A glutamate on the face of a helix sat at the centre of the site, with small and oily side chains to one side and more charged ones close by. It belonged to the target, a bacterial DUF4160 domain-containing protein, and the binder facing it was a nanobody of 113 residues. Every structure and outcome described here was computed, and none was tested by experiment.

Target sequence: MTRLHHNRNWKIEVFGREHGIPHFHLRWPDGRASIAIETLEVIIGNPPTIIIAEAREWAEINRERLWSAWHELNRR

Starting nanobody: QVQLQESGGGLVQPGGSLRLSCAASGTSSSIFYMGWYRQAPGKERELVASIRGFDRTNYAESVEGRFTISRDNVKNTLYLQMNSLKPEDTAMYYCRDFITLSWGQGTQVTVSS

Residues were numbered sequentially along each chain, not by an antibody scheme. The central glutamate, target Glu57, formed a hydrogen bond with Ser50 and a salt bridge with Arg52, both in the binder's CDR2. Further along the helix, target Glu60 met the binder's framework Tyr37, and target Ile61 met binder Asn58. CDR1 and CDR3 covered the preceding helical turns and a neighbouring target loop.

The first design carried F98D. In CDR3, Phe98 had rested against target Ala53, Arg56 and Glu57, with a backbone hydrogen bond to that arginine. Grafting F98D onto the starting design greatly loosened its predicted grip, and the binder could no longer be placed reliably. Aspartate probably failed by removing a broad packing surface while bringing negative charge close to target Glu57.

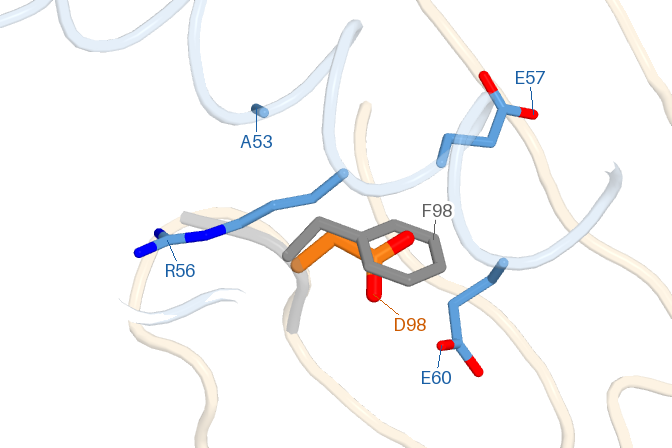
F98D laid onto the earlier design's pose, with the old side chain gray, the new one orange and target Ala53, Arg56, Glu57 and Glu60 blue. Throughout, dashed lines are the polar contacts of just the one model drawn; some don't hold up in repeat predictions, and the text doesn't count them.

Y33H altered the CDR1 tyrosine that lay against target Ile50, Ala53 and Glu54. Predicted binding after Y33H was far weaker than in the starting design, and no dependable arrangement of the complex emerged. The smaller, more polar histidine ring may have covered this stretch of helix too poorly.

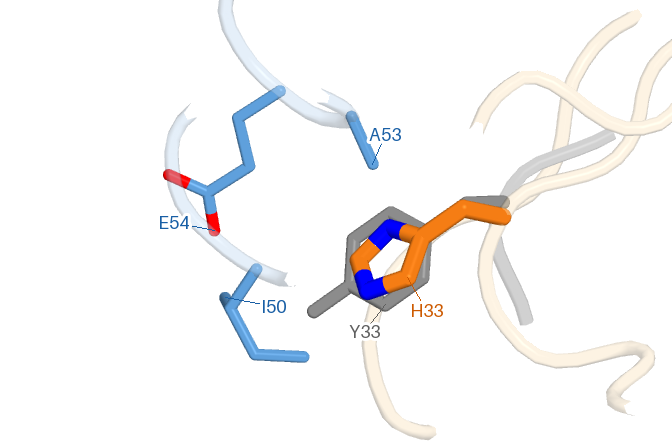
Y33H beside target Ile50, Ala53 and Glu54.

L101A changed the CDR3 leucine that touched Leu40 and Glu41 in the target's loop and Arg56 on its helix. With this mutation, the modelled binder ended up binding far worse and had no settled position. A methyl group presumably could not span the space between loop and helix.

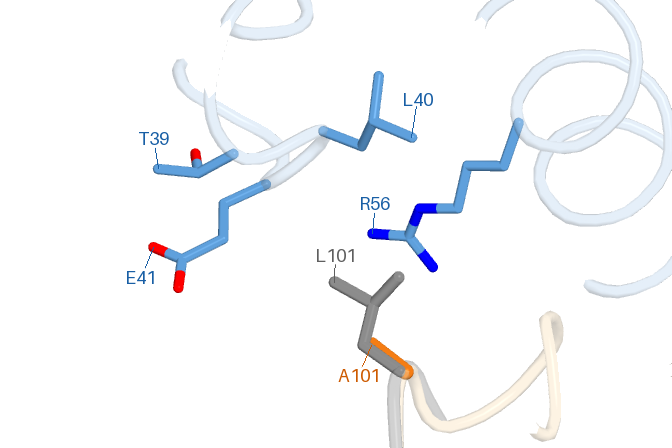
L101A laid onto the earlier design's pose, with target Thr39, Leu40, Glu41 and Arg56.

L101W changed the same leucine, with its contacts to target Leu40, Glu41 and Arg56. Per the model, binding moved sharply upward from the starting design. Tryptophan gave up the Glu41 contact, kept the other packing and hydrogen-bonded to the backbone of target Thr39. The indole probably suited this spot by combining a broad face with an NH able to reach the loop. L101W was carried forward.

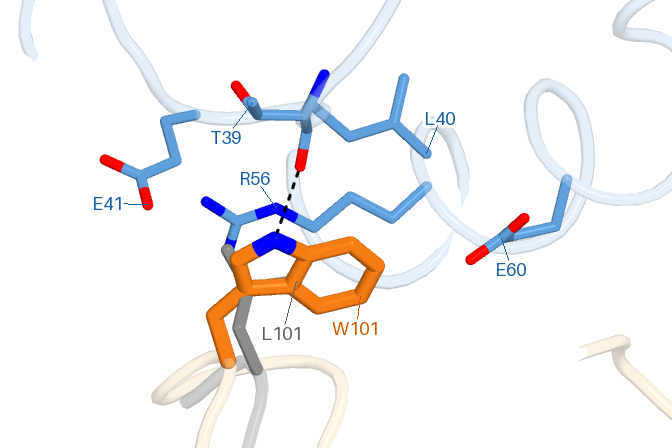
L101W among target Thr39, Leu40, Glu41, Arg56 and Glu60.

Y33R replaced the binder tyrosine lying on target Ile50, Ala53 and Glu54. According to the prediction, it made the binder much worse at holding the target than the best design so far. Arginine formed a salt bridge with target Glu54, and binder Phe98 gained contact with target Arg56, but the tyrosine's packing vanished, as did the hydrogen bond from binder Ser50 to target Glu57. The charge pair apparently could not repay those losses.

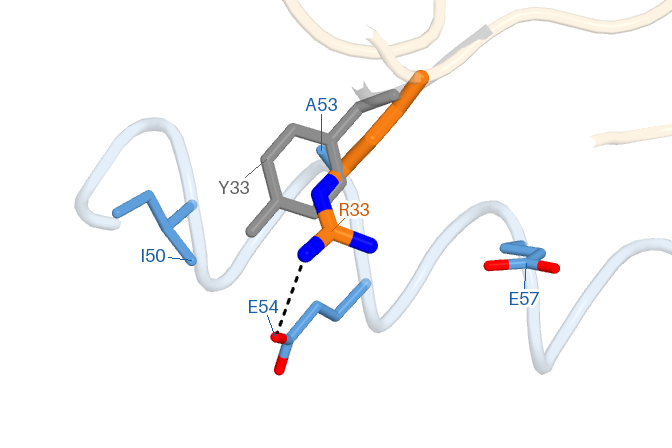
Y33R with target Ile50, Ala53, Glu54 and Glu57.

R96H altered a CDR3 arginine that only grazed target Glu60. Adding it to the best design so far greatly loosened the computed grip and left the binder's placement uncertain. So light a contact did not explain so large an effect, although a long, positive side chain may have been useful near this acidic surface.

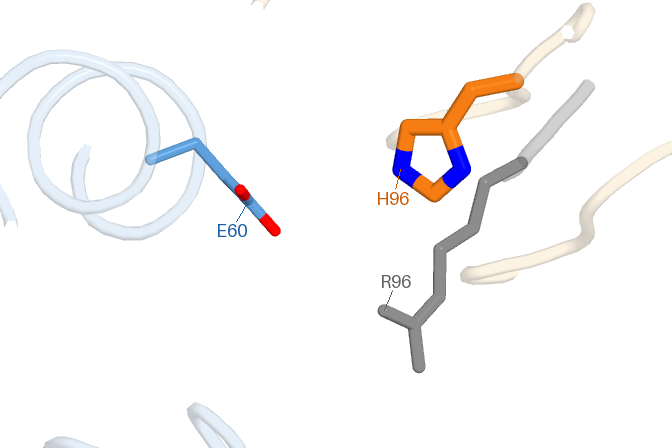
R96H near target Glu60.

Y33W exchanged the binder's ring over target Ile50, Ala53 and Glu54 for an indole. Binding afterwards was predicted to be weaker. Tryptophan left Ile50, lay against target Ala53, Glu54 and Glu57, and hydrogen-bonded to Glu57, which also gained a salt bridge from the binder's own Arg56. These contacts did not account for the decline, though the bulkier ring may have fitted less comfortably.

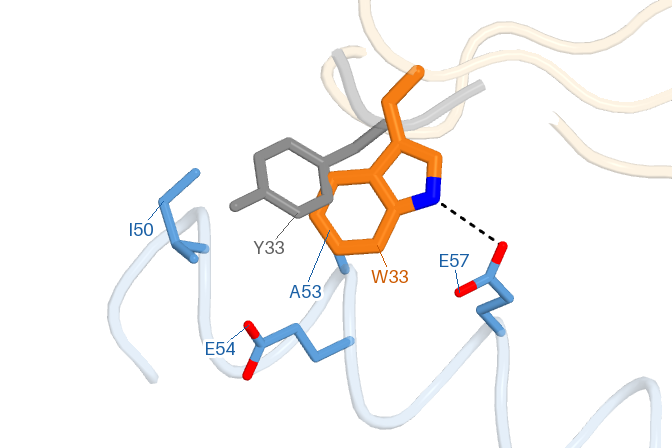
Y33W with target Ile50, Ala53, Glu54 and Glu57.

F98N replaced the binder phenylalanine, which now lay on target Ala53 and Glu57 and kept its backbone bond to target Arg56. As for this design, it ended up binding far worse in the model. Asparagine merely brushed Ala53 and Glu57. Binder Arg96 gained a salt bridge to target Glu60, and binder Leu47 took over from Asn58 against target Ile61. Since a neutral replacement also failed, lost packing seemed a better general explanation than charge.

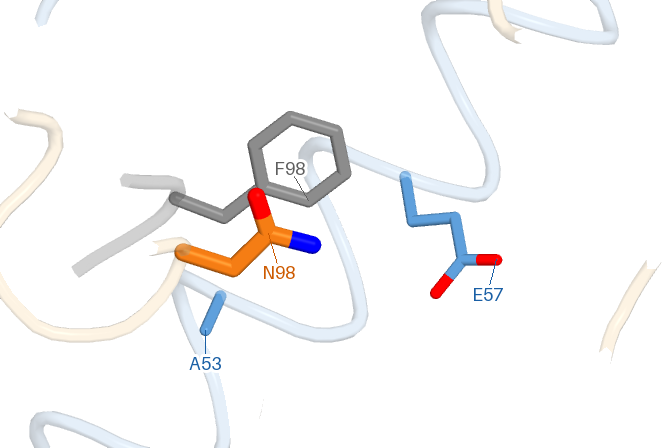
F98N beside target Ala53 and Glu57.

R52W changed the CDR2 arginine paired with target Glu57. Relative to the best design so far, modelled binding moved steeply downward, and no trustworthy complex was found. Tryptophan could not supply a salt bridge, which suggested that the central glutamate needed a positive partner, although the added bulk may also have interfered.

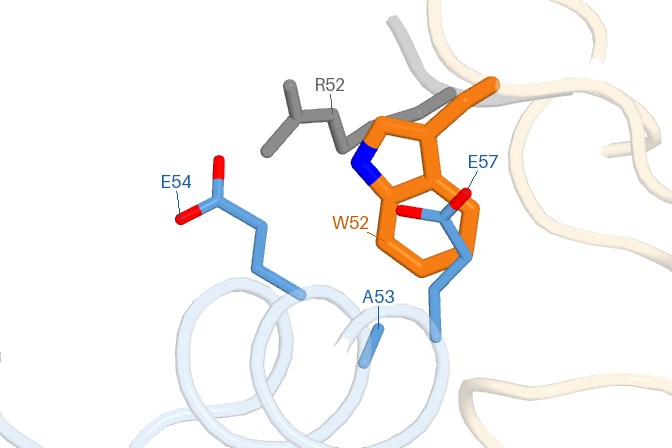
R52W with target Ala53, Glu54 and Glu57.

S50G altered the binder serine that touched and hydrogen-bonded to target Glu57. According to the prediction, it left the binder far worse at holding the target, without a well-defined position. Losing the hydroxyl was a likely cause, and glycine may also have made the start of CDR2 more flexible.

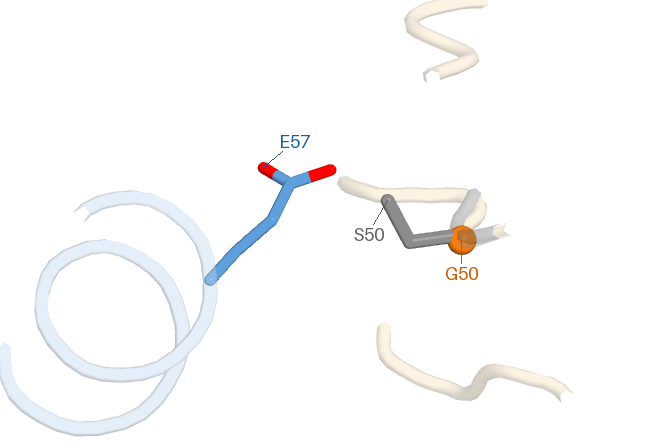
S50G laid onto the earlier design's pose, with target Glu57.

F98I put isoleucine where the binder's phenylalanine met target Ala53 and Glu57 and, through a backbone bond, Arg56. Grafting it onto the best design so far greatly loosened the predicted grip, and the complex could not be modelled with confidence. Alongside the aspartate and asparagine designs, this implied that the position needed a broad, flat ring as well as hydrophobicity.

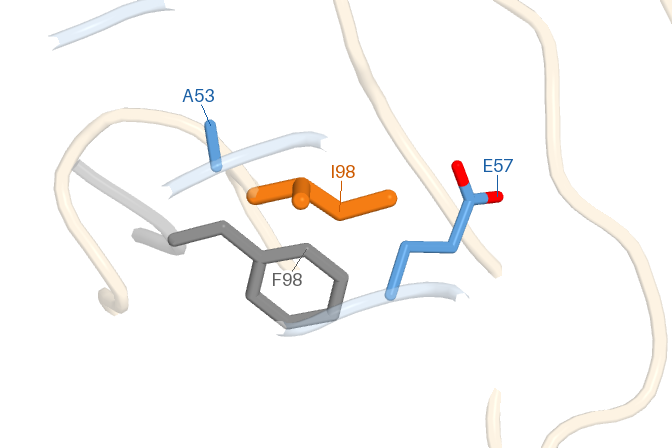
F98I beside target Ala53 and Glu57.

I99Y changed the CDR3 isoleucine that touched target Thr49 and made a backbone hydrogen bond to target Arg56. Computed binding after I99Y was about the same. Tyrosine spread across target Thr49, Ile50 and Ala53, but the backbone bond was gone, so gain and loss may have cancelled. The mutation was not kept.

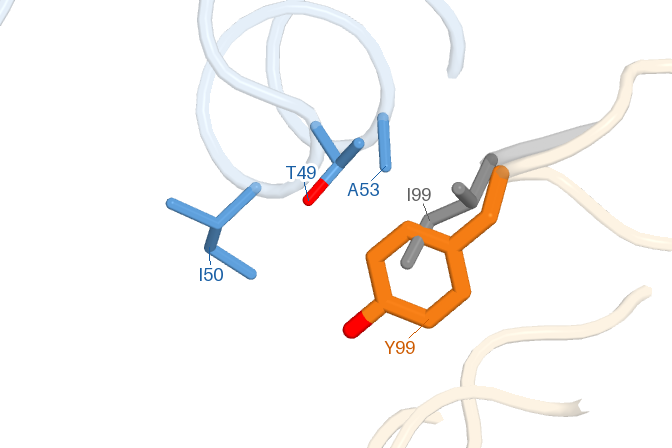
I99Y with target Thr49, Ile50 and Ala53.

G53P altered a CDR2 glycine that had no lasting contact with the target. With proline there, the binder ended up binding better in the prediction. The new residue only skimmed target Ile50. Binder Phe98 gained packing against target Arg56, while binder Tyr33 and Asn58 lost their contacts with target Ile50 and Ile61, respectively. Proline restricts the backbone and may have steadied the loop bearing binder Arg52. G53P was carried forward with L101W.

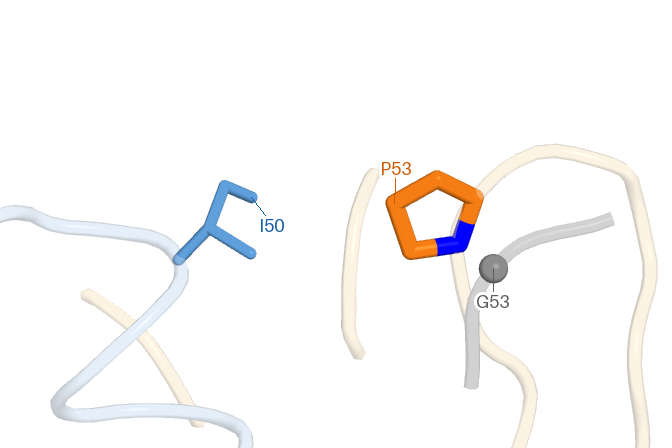
G53P near target Ile50.

Y33M replaced the binder tyrosine, which by now lay against target Ala53, Glu54 and Glu57 and hydrogen-bonded to Glu57. Per the model, binding moved downward from the best design so far. Methionine touched the same residues, and binder Ser50 gained packing on target Glu57, but the tyrosine's hydrogen bond was lost. A flexible chain seemed an incomplete substitute for a rigid ring with a hydroxyl.

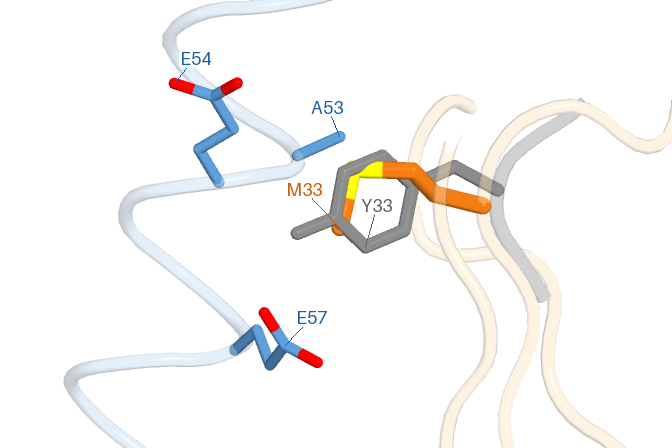
Y33M with target Ala53, Glu54 and Glu57.

F32L changed a CDR1 phenylalanine with no consistent target contact. According to the prediction, it made the binder better at holding the target. Leucine made no consistent contact either, so the interface offered no direct explanation, and an effect on the shape of CDR1 was only a possibility. F32L joined G53P and L101W.

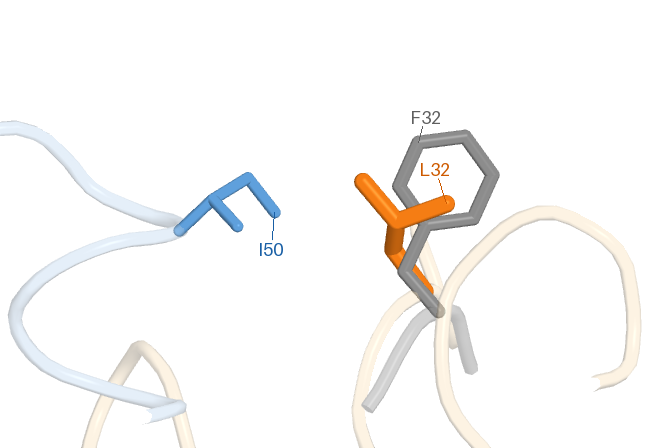
F32L with target Ile50.

Y33N placed asparagine where the binder's tyrosine covered target Ala53, Glu54 and Glu57 and bonded to Glu57. Introducing it into the best design so far loosened the predicted grip. Asparagine reached only Ala53. Binder Ser50 and Asn58 gained packing on target Glu57 and Ile61, respectively, but binder Arg96 lost the salt bridge it had by then formed with target Glu60, and binder Phe98 lost its packing on target Arg56. The shorter side chain may have let the whole interface shift.

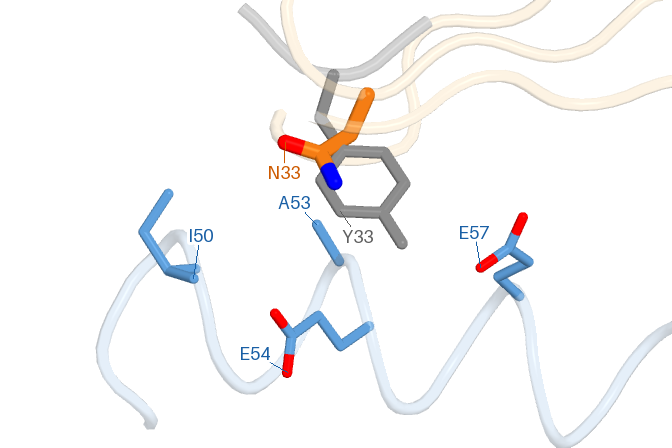
Y33N with target Ile50, Ala53, Glu54 and Glu57.

Y33M was then tried with F32L present, again replacing the tyrosine that lay on target Ala53, Glu54 and Glu57. Predicted binding was weaker than in the best design so far. As before, methionine kept the packing without the hydrogen bond, and binder Ser50 settled against target Glu57. This time binder Arg96 also lost its salt bridge to target Glu60, and binder Phe98 its packing on target Arg56. Tyrosine thus appeared to help seat its neighbours.

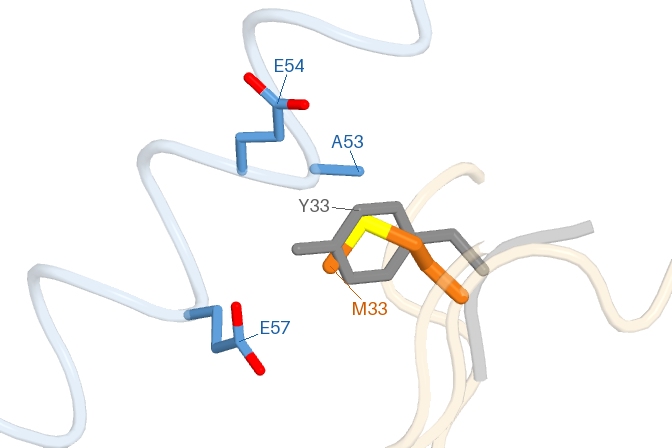
Y33M beside target Ala53, Glu54 and Glu57.

W101Y altered the binder tryptophan that rested on target Leu40 and Arg56 and bonded to the backbone of target Thr39. As for W101Y, the binder was predicted to bind far worse, and its position became unreliable. Aromatic character alone was evidently insufficient. Tyrosine has a different outline and places its hydrogen-bond donor elsewhere, which probably suited the loop poorly.

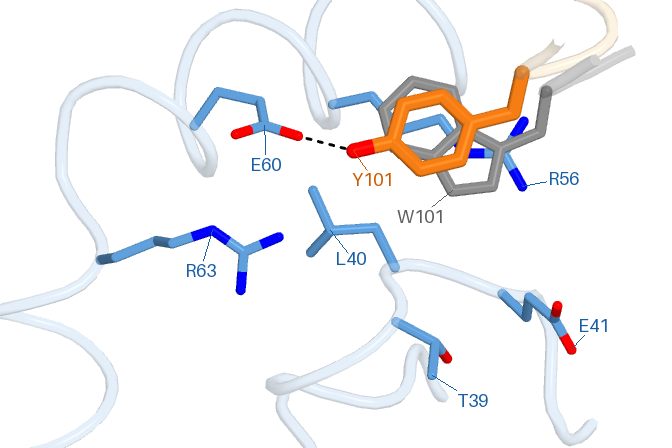
W101Y among target Thr39, Leu40, Glu41, Arg56, Glu60 and Arg63.

T100V changed a CDR3 threonine that made no persistent contact with the target. Relative to the best design so far, modelled binding moved neither clearly up nor down. Valine, similar in shape, also stayed out of contact, suggesting that the hydroxyl mattered little. The mutation was not kept.

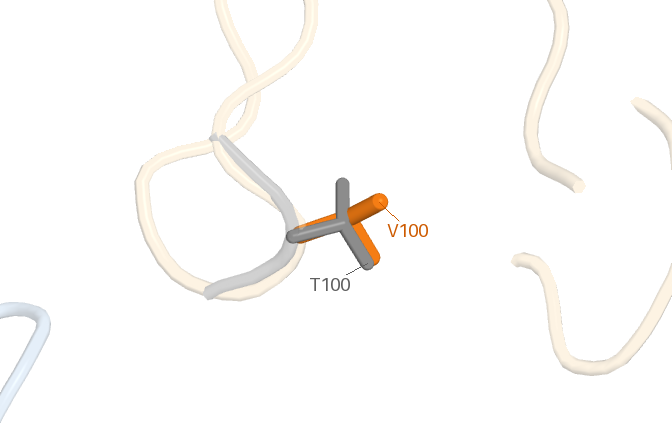
T100V, with no target residue close enough to be drawn.

The best design overall combined F32L, G53P and L101W. Its interface was modelled with confidence, and it was predicted to bind far better than the starting nanobody.

Final sequence: QVQLQESGGGLVQPGGSLRLSCAASGTSSSILYMGWYRQAPGKERELVASIRPFDRTNYAESVEGRFTISRDNVKNTLYLQMNSLKPEDTAMYYCRDFITWSWGQGTQVTVSS

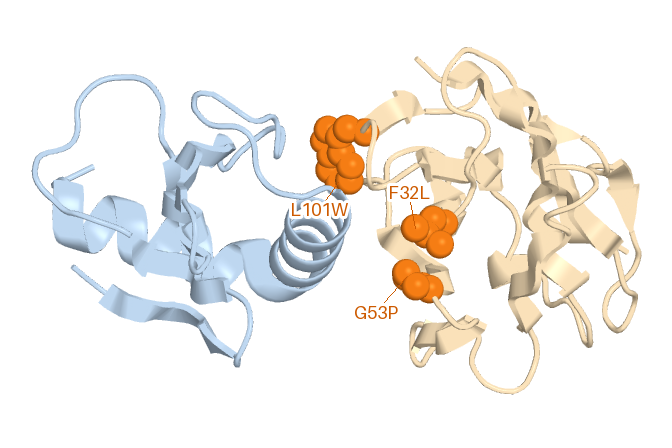
The whole final complex, with the target pale blue, the binder pale orange and the side chains that differ from the start as orange spheres.

The predictions favoured a binder that met the target's acidic helix with well-placed polar partners: Tyr33, Ser50 and Arg52 for target Glu57, and Tyr37 and Arg96 for target Glu60. They also favoured particular rings on the binder, with tyrosine at 33 and phenylalanine at 98 lying over the helix around target Ala53, and tryptophan at 101 reaching from target Arg56 to the loop at Thr39 and Leu40. Leucine at binder position 32 and proline at 53 helped despite little or no contact, while 99 tolerated tyrosine and 100 tolerated valine.

The changes to avoid, by the same predictions, were shrinking those rings, exchanging them for the other aromatics tried, trading their packing for a charge, and removing the binder's hydroxyl at 50 or its arginines at 52 and 96.